Target, a putative frv operon regulatory protein from Enterobacteriaceae (possibly a single domain of it): MESLPAAGIEQIKHFLATAFIRQQPERFFSAPGSFHYSNVRGESWQHITRQICAQLVAQHHITADEAQRIIAREGEGENLIVNRLAIPHCWSEQERRFRGFFITLAQPVEVNNEVINHVLIACAAADARHELKIFSYLASILCQHPAEIIAGLTGYEAFMELLHKG

Starting design, an 82-residue minibinder: LTFRDFEDEMTKAYRVLDAGASDSVLLEALYRALYNPGGLVLTDDEARRMLKRYMRRHAPEYVGLADSFLAIAKENHRRRHR

In silico complex, binder last:
């Protein structure tokens, strides 16, 4: 029994994921409701990340393990930032569905000499290599737009419109 | 068969991928979306045309791979039903 070409199968998986995210980005992303935090003392990005993750855990959007993995990556300097959108993320061992949570910060935050207005918390399945391409595709879309456009997004609906346009 | 109906069938193939199915099960779902959407039976030319249209609309970087994807799905289908 001949096996099918592994590279061709992986390209099919990337294609299906890419096409679906462009058609229905709302199935990958959500607005987790009202987020409120305060950076009243110029607190570090790590502290803000912990606050966001704690609220997502309390709202049952992510697990405590997922939150800890996100926080650890950000603390180790694994900061993905594309055109003033920070994308803290992890690989989930237990949840197979990609989840992205779009959050507009009440106050801008500086990370690595960049001013950040929006955060996208993303969890992807650890055993699903096609989800790595979702991140690459997302970054590609965001880089096609001026940073002022990304920074100026008014909220989740504007973000969804951006993703639909591709 | 409308283009929207074809899109819905391709979404079913994505759902199989998202559920973590084996490669063989995924490729069978893709075959069904390409050649048997809505219970119809499409020719190779019809399946190619619909797939390329779908790619141009939603993932244009893949248009050049349409024939390869059709061949892979067909070979997997043949092997499952022999």
């Amino acid at each position: 029994m001949e096996s099918l070409p592994a590279a061709g199968i992986e390209q099919i998986k990337h294609f299906l994921a890419t096409a679906f995210i462009r058609q229905q980005p709302e199935r990958f992303f959500s607005a987790p409701g009202s987020f409120h935090y305060s950076n009243v003392r110029g607190e570090s990005w790590q502290h803000i990340t912990r606050q966001i993750c704690a609220q997502l855990v309390a709202q049952h959007h992510i697990t405590a393990d997922e939150a800890q993995r996100i926080i650890a990556r950000e603390g180790e300097g694994e900061n993905l930032i594309v055109n003033r959108l920070a994308i803290p993320h992890c690989w989930s061992e237990q949840e197979r569905r990609f989840r992205g949570f779009f959050i507009t910060l009440a106050q801008p935050v500086e990370v690595n000499n960049e001013v950040i207005n929006h955060v996208l918390i993303a969890c992807a399945a650890a055993d699903a290599r096609h989800e790595l391409k979702i991140f690459s595709y997302l970054a590609s879309i965001l880089c096609q737009h001026p940073a002022e456009i990304i920074a100026g997004l008014t909220g989740y609906e504007a973000f969804m419109e951006l993703l639909h346009k591709g | 068969l409308t283009f929207r109906d074809f899109e819905d069938e391709m979404t079913k193939a994505y759902r199989v991928l998202d559920a973590g199915a084996s490669d063989s099960v995924l490729l069978e779902a893709l075959y069904r979306a390409l050649y048997n959407p809505g219970g119809l039976v499409l020719t190779d030319d019809e399946a190619r045309r619909m797939l390329k249209r779908y790619m141009r609309r939603h993932a244009p970087e893949y248009v050049g791979l349409a024939d390869s994807f059709l061949a892979i799905a067909k070979e997997n289908h043949r092997r499952r039903h022999r």

The site centers on a helical stretch of the target from Ile9 to Gln23, where hydrophobic residues such as Ile12, Phe15 and Phe20 lie among polar ones such as Lys13 and Arg22. All structures and binding changes here are computed, not measured in the lab. Each mutant of the binder is compared with the template, the best design so far.

Q: Is the D23Y, Y54I, H58S mutant predicted to bind better or worse than the template?

A: Far worse, with no reliable placement on the target. In the template, binder Asp23 forms a salt bridge with target Lys13, while helix 3's Tyr54 and His58 hydrogen-bond to target Gln23 and the Arg22 backbone. Losing this polar chemistry together may be too costly.

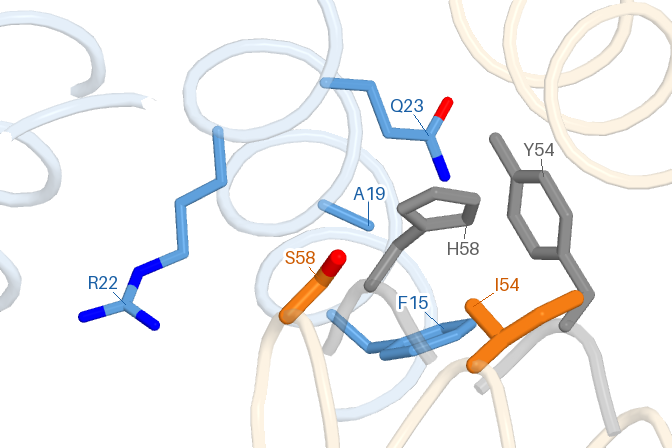
H58S and Y54I near target Phe15, Ala19, Arg22 and Gln23, with old side chains gray, new ones orange and target residues blue. Only one of the repeated predictions is pictured each time, with dashes for its possible hydrogen bonds; the text counts only contacts that most of the models share.

Q: True or false: L27R, H58L and Y62F strengthen predicted binding.

A: False; it is essentially unchanged. In helix 2, Arg27 keeps target Ile9 but loses Ile12. Binder Leu58 retains the backbone hydrogen bond to target Arg22, and Phe62 covers target His14 and Phe15 as tyrosine did, suggesting the hydroxyl is dispensable.

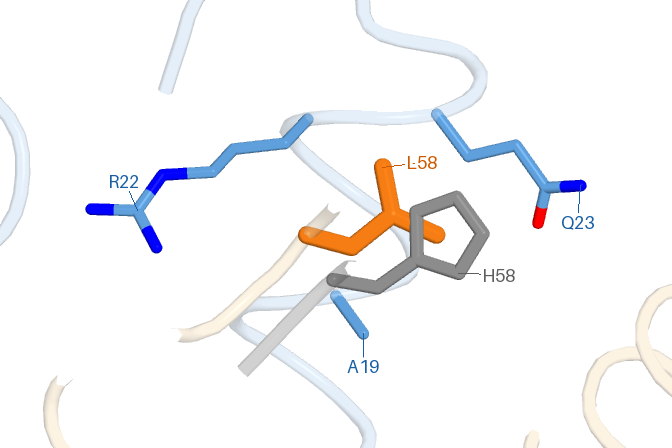
H58L beside target Ala19, Arg22 and Gln23.

Q: So if I introduce D23Y, Y54W and F69T, does predicted binding go down?

A: Yes, sharply, and the docking becomes uncertain. Threonine is small and polar for a position where helix 4's Phe69 covered target Gln11, Ile12 and Phe15. Binder positions 23 and 54 also changed in the first mutant, making both suspects without isolating either.

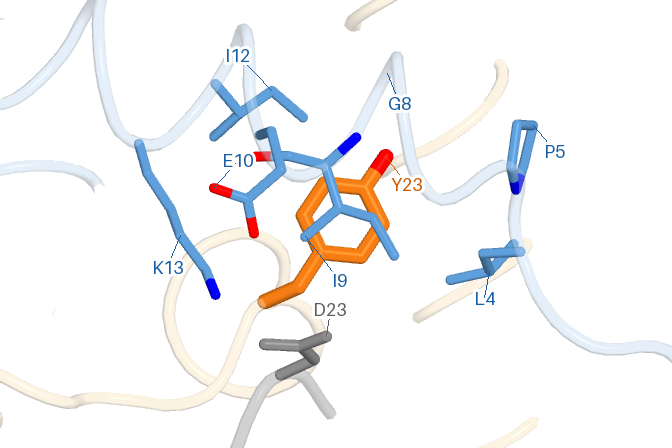
D23Y laid onto the template's pose, near target Ile9, Ile12 and Lys13.

Q: Would Y14R, E75V and R79N raise or lower predicted binding?

A: Neither; it is about the same. In helix 1, Arg14 preserves tyrosine's packing on target Leu16, Ala17, Phe20 and Phe28 and adds backbone hydrogen bonds, so its long chain apparently substitutes for the ring. Binder Val75 and Asn79 touch the target's N-terminus, while binder Glu61 loses its salt bridge to target Arg22.

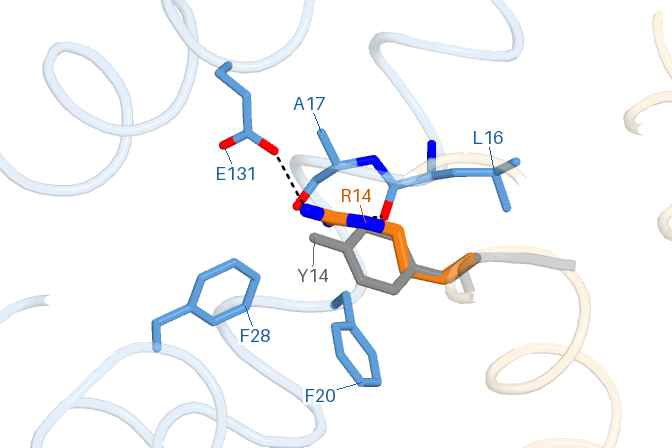
Y14R among target Leu16, Ala17, Phe20 and Phe28.

Q: True or false: M55E, A59L and F69Y improve modelled binding.

A: False; it gets far weaker, leaving no trustworthy pose. All three original binder residues pack against target Phe15. Crowding that greasy ring with a charge, extra bulk and a hydroxyl plausibly spoils the fit.

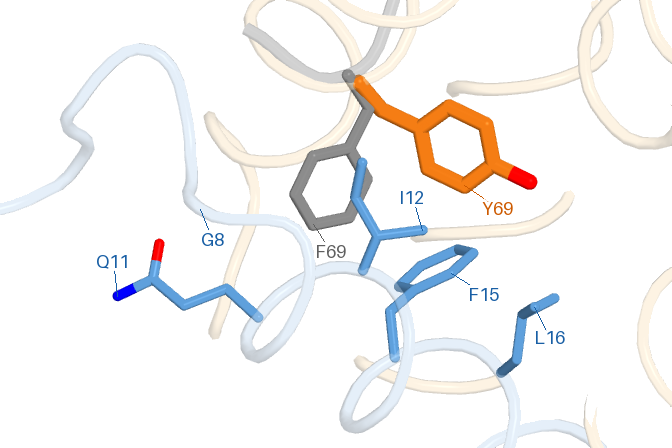
F69Y near target Gln11, Ile12 and Phe15.

Q: If I make E7K, D18E and L26D, does predicted binding fall?

A: Yes, steeply, and no dependable complex emerges. Binder Glu7 and Asp18 only graze the target, whereas helix 2's Leu26 rests on target Lys13. Aspartate might seem a natural partner for lysine, but it gives up hydrophobic packing, which may matter more.

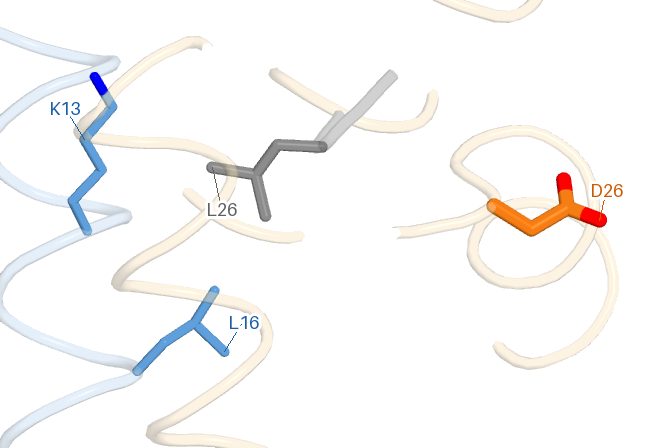
L26D laid onto the template's pose, near target Lys13 and Leu16.

Q: Is the F3M, A19R, F69I mutant expected to bind better or worse?

A: About the same. Binder positions 3 and 19 have little target contact before or after. Binder Ile69 lets go of target Gln11 but holds Ile12 and Phe15, suggesting that a hydrophobic side chain suffices without a ring.

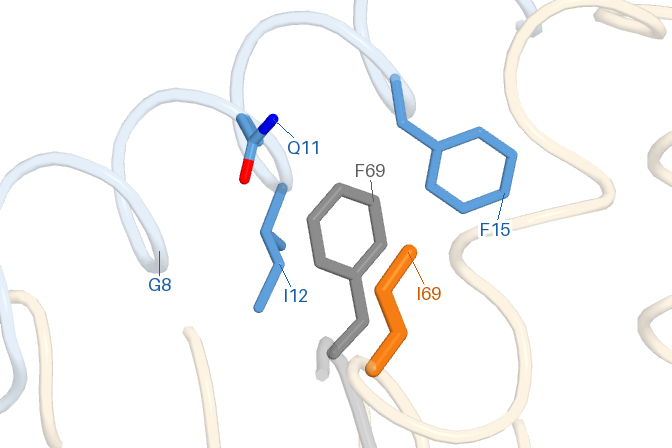
F69I near target Gln11, Ile12 and Phe15.

Q: True or false: T11I, H58Y and Y62W strengthen predicted binding.

A: True, by a large margin, and this mutant becomes the template. Helix 1's Ile11 extends from target Phe20 to Gln23 and Gln24. Binder Tyr58 adds packing on target Arg22, and Trp62 reaches target Gln11 and hydrogen-bonds to Thr18. Broader coverage probably helps, though the mutations' shares cannot be separated.

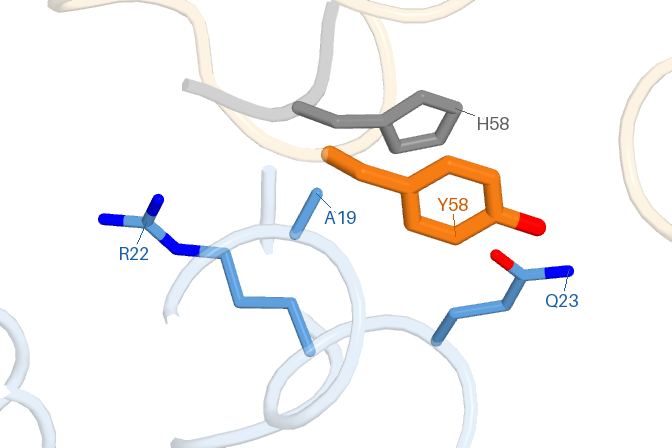
H58Y beside target Ala19, Arg22 and Gln23.

Q: So if I add M10L, R15Y and W62F, does predicted binding go down?

A: Yes, it drops. Binder Leu10 still touches target Phe15, and Tyr15 replaces a like-charge encounter with target Arg27 with a hydrogen bond. Binder Phe62 gives up target Gln11 and the Thr18 hydrogen bond. These mixed changes don't clearly explain the decline.

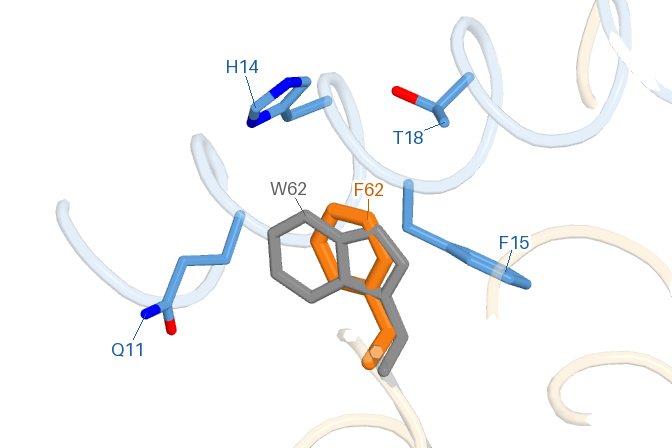
W62F near target Gln11, His14, Phe15 and Thr18.

Q: Would A13L, A21T and E61N make predicted binding better or worse?

A: Far worse. Helix 4's neutral Asn61 cannot keep the salt bridge to target Arg22, and binder Thr21 makes no steady contact. Helix 1's Leu13 packs on target Phe20, where alanine only brushed Leu16. The Y14R-containing mutant lost that bridge harmlessly, so leucine's bulk may contribute.

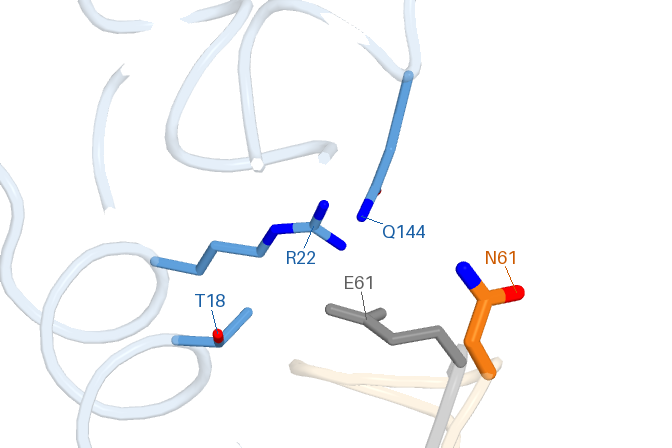
E61N near target Thr18, Arg22 and Gln144.

Q: True or false: A13P, Y14G and L17D improve computed binding.

A: False; it weakens greatly, and the binder's position becomes unreliable. Proline and glycine tend to destabilize helices, so helix 1 may suffer. The mutations also remove the side chains through which binder Tyr14 packs on target Ala17 and Phe20, and Leu17 on target Lys13.

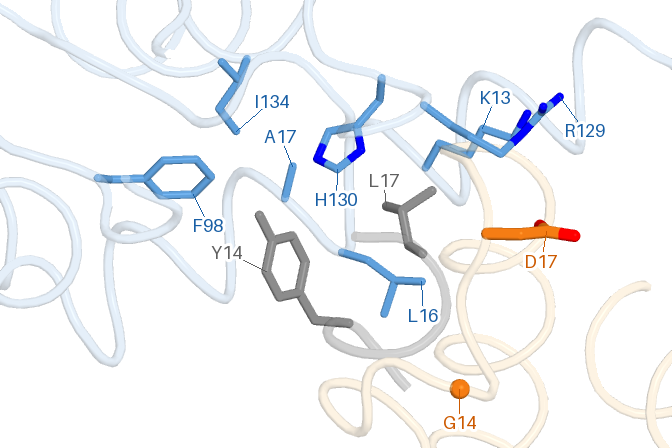
Y14G and L17D laid onto the template's pose, near target Lys13, Leu16 and Ala17.

Q: If I introduce L27A, A59D and E75M, does predicted binding fall?

A: Yes, it declines. Binder Ala27 gives up packing on target Ile9 and Ile12, and Met75 only skims target Leu4. In the binder's loop, Asp59 loses target Phe15 and Ala19, and binder Met10 and Leu51 also leave that ring. A charge probably suits this hydrophobic spot poorly.

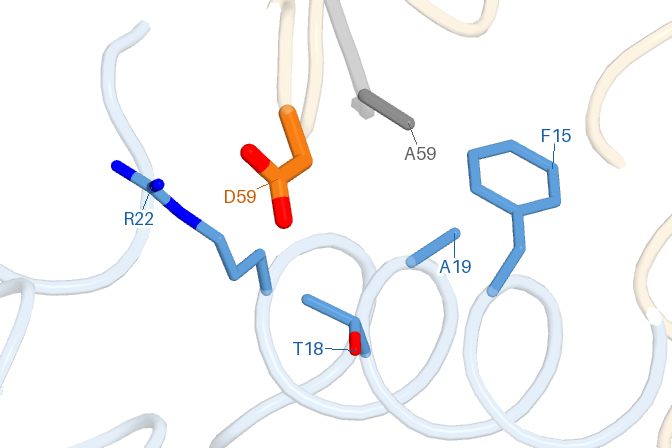
A59D near target Phe15, Thr18, Ala19 and Arg22.

Q: Is the G20W, W62N, E75Q mutant predicted to bind better or worse?

A: Worse. In a binder loop, Trp20 gains contact with target Asp127 through Arg129, but binder Gln75 loses target Leu4. Binder Asn62 keeps only target Phe15, losing Gln11, His14 and Thr18. The new outlying contacts apparently cannot offset these losses.

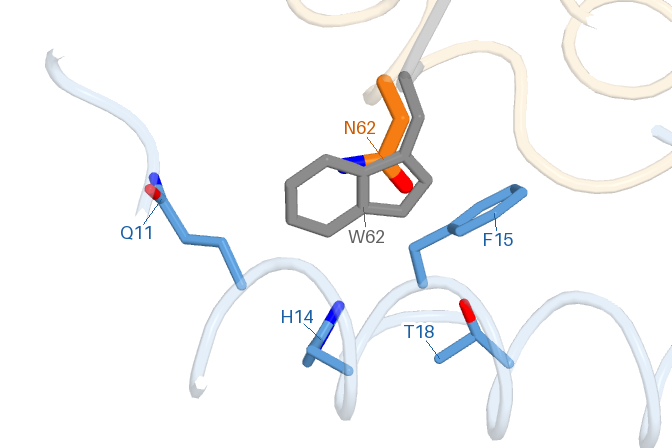
W62N near target Gln11, His14, Phe15 and Thr18.

Q: True or false: D23S, E61H and I72Y strengthen predicted binding.

A: False; it gets weaker. Helix 4's Tyr72 spreads beyond target Gly8 and Ile12 onto Leu4, Pro5 and Ile9. However, binder Ser23 and His61 forfeit the salt bridges to target Lys13 and Arg22, which may outweigh the added packing.

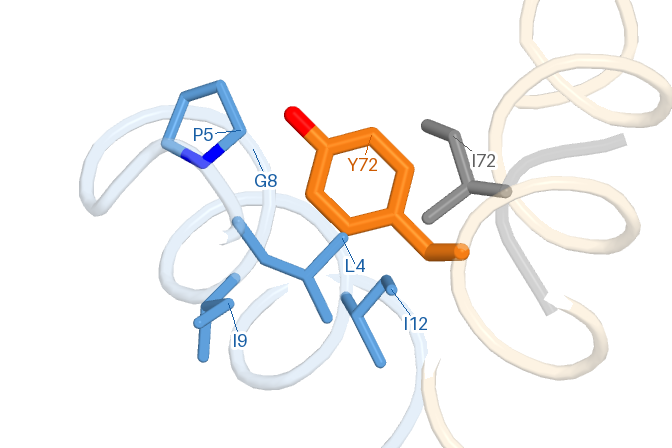
I72Y among target Leu4, Pro5, Gly8, Ile9 and Ile12.

Q: So if I introduce A13V, L27R and W62F, does predicted binding go down?

A: No, it goes up, and these mutations are kept. Binder Val13 packs on target Leu16, which alanine merely brushed, and binder Leu17 joins it. Binder Arg27 keeps target Ile9 but not Ile12, while Phe62 packs on target His14, Phe15 and Thr18 without the hydrogen bond. L27R and W62F each appeared in mutants that did not improve, so A13V is a plausible contributor, though it was never tested alone.

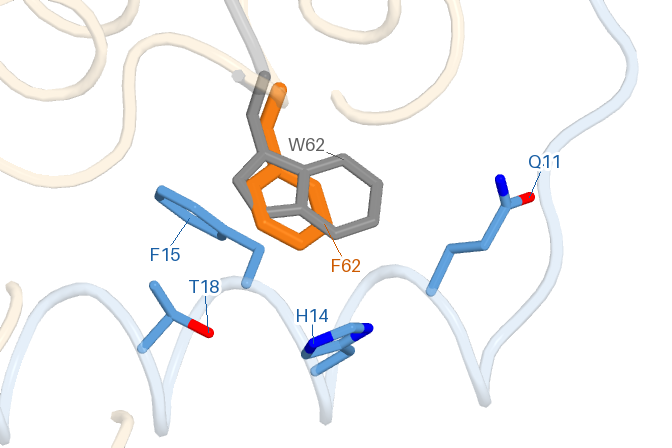
W62F near target Gln11, His14, Phe15 and Thr18.

The best design carries T11I, A13V, L27R, H58Y and Y62F relative to the start. It is predicted to bind far better, with a confidently modelled interface.

Final design: LTFRDFEDEMIKVYRVLDAGASDSVLREALYRALYNPGGLVLTDDEARRMLKRYMRRYAPEFVGLADSFLAIAKENHRRRHR

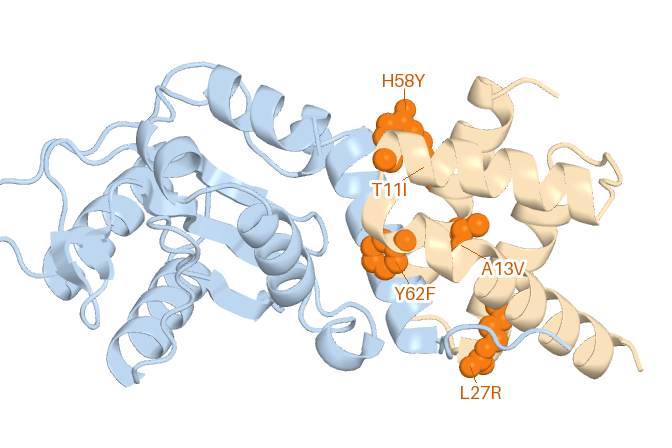
The final complex, with the target pale blue, the binder pale orange and side chains that differ from the start as orange spheres.

Against this target, the predictions favor a hydrophobic enclosure for Phe15, built from binder Met10, Leu51, Tyr54, Met55, a small Ala59, an aromatic at 62 and a nonpolar residue at 69. Along helix 1, they favor Ile11 against target Phe20, a modest Val13 against target Leu16, and a long or aromatic side chain at 14. Binder Leu17 and Leu26 cover target Lys13, Leu30 and Ile72 cover target Ile12, and Tyr58 spans target Ala19, Arg22 and Gln23.

Around this core, the predictions favor acidic binder residues at 23 and 61, facing target Lys13 and Arg22. They disfavor combinations that put charges beside target Phe15, replace the binder's leucines at 17 or 26 with aspartate, break helix 1, or trade core packing and salt bridges for peripheral contacts. Because every mutant combines several mutations, these preferences remain inferences.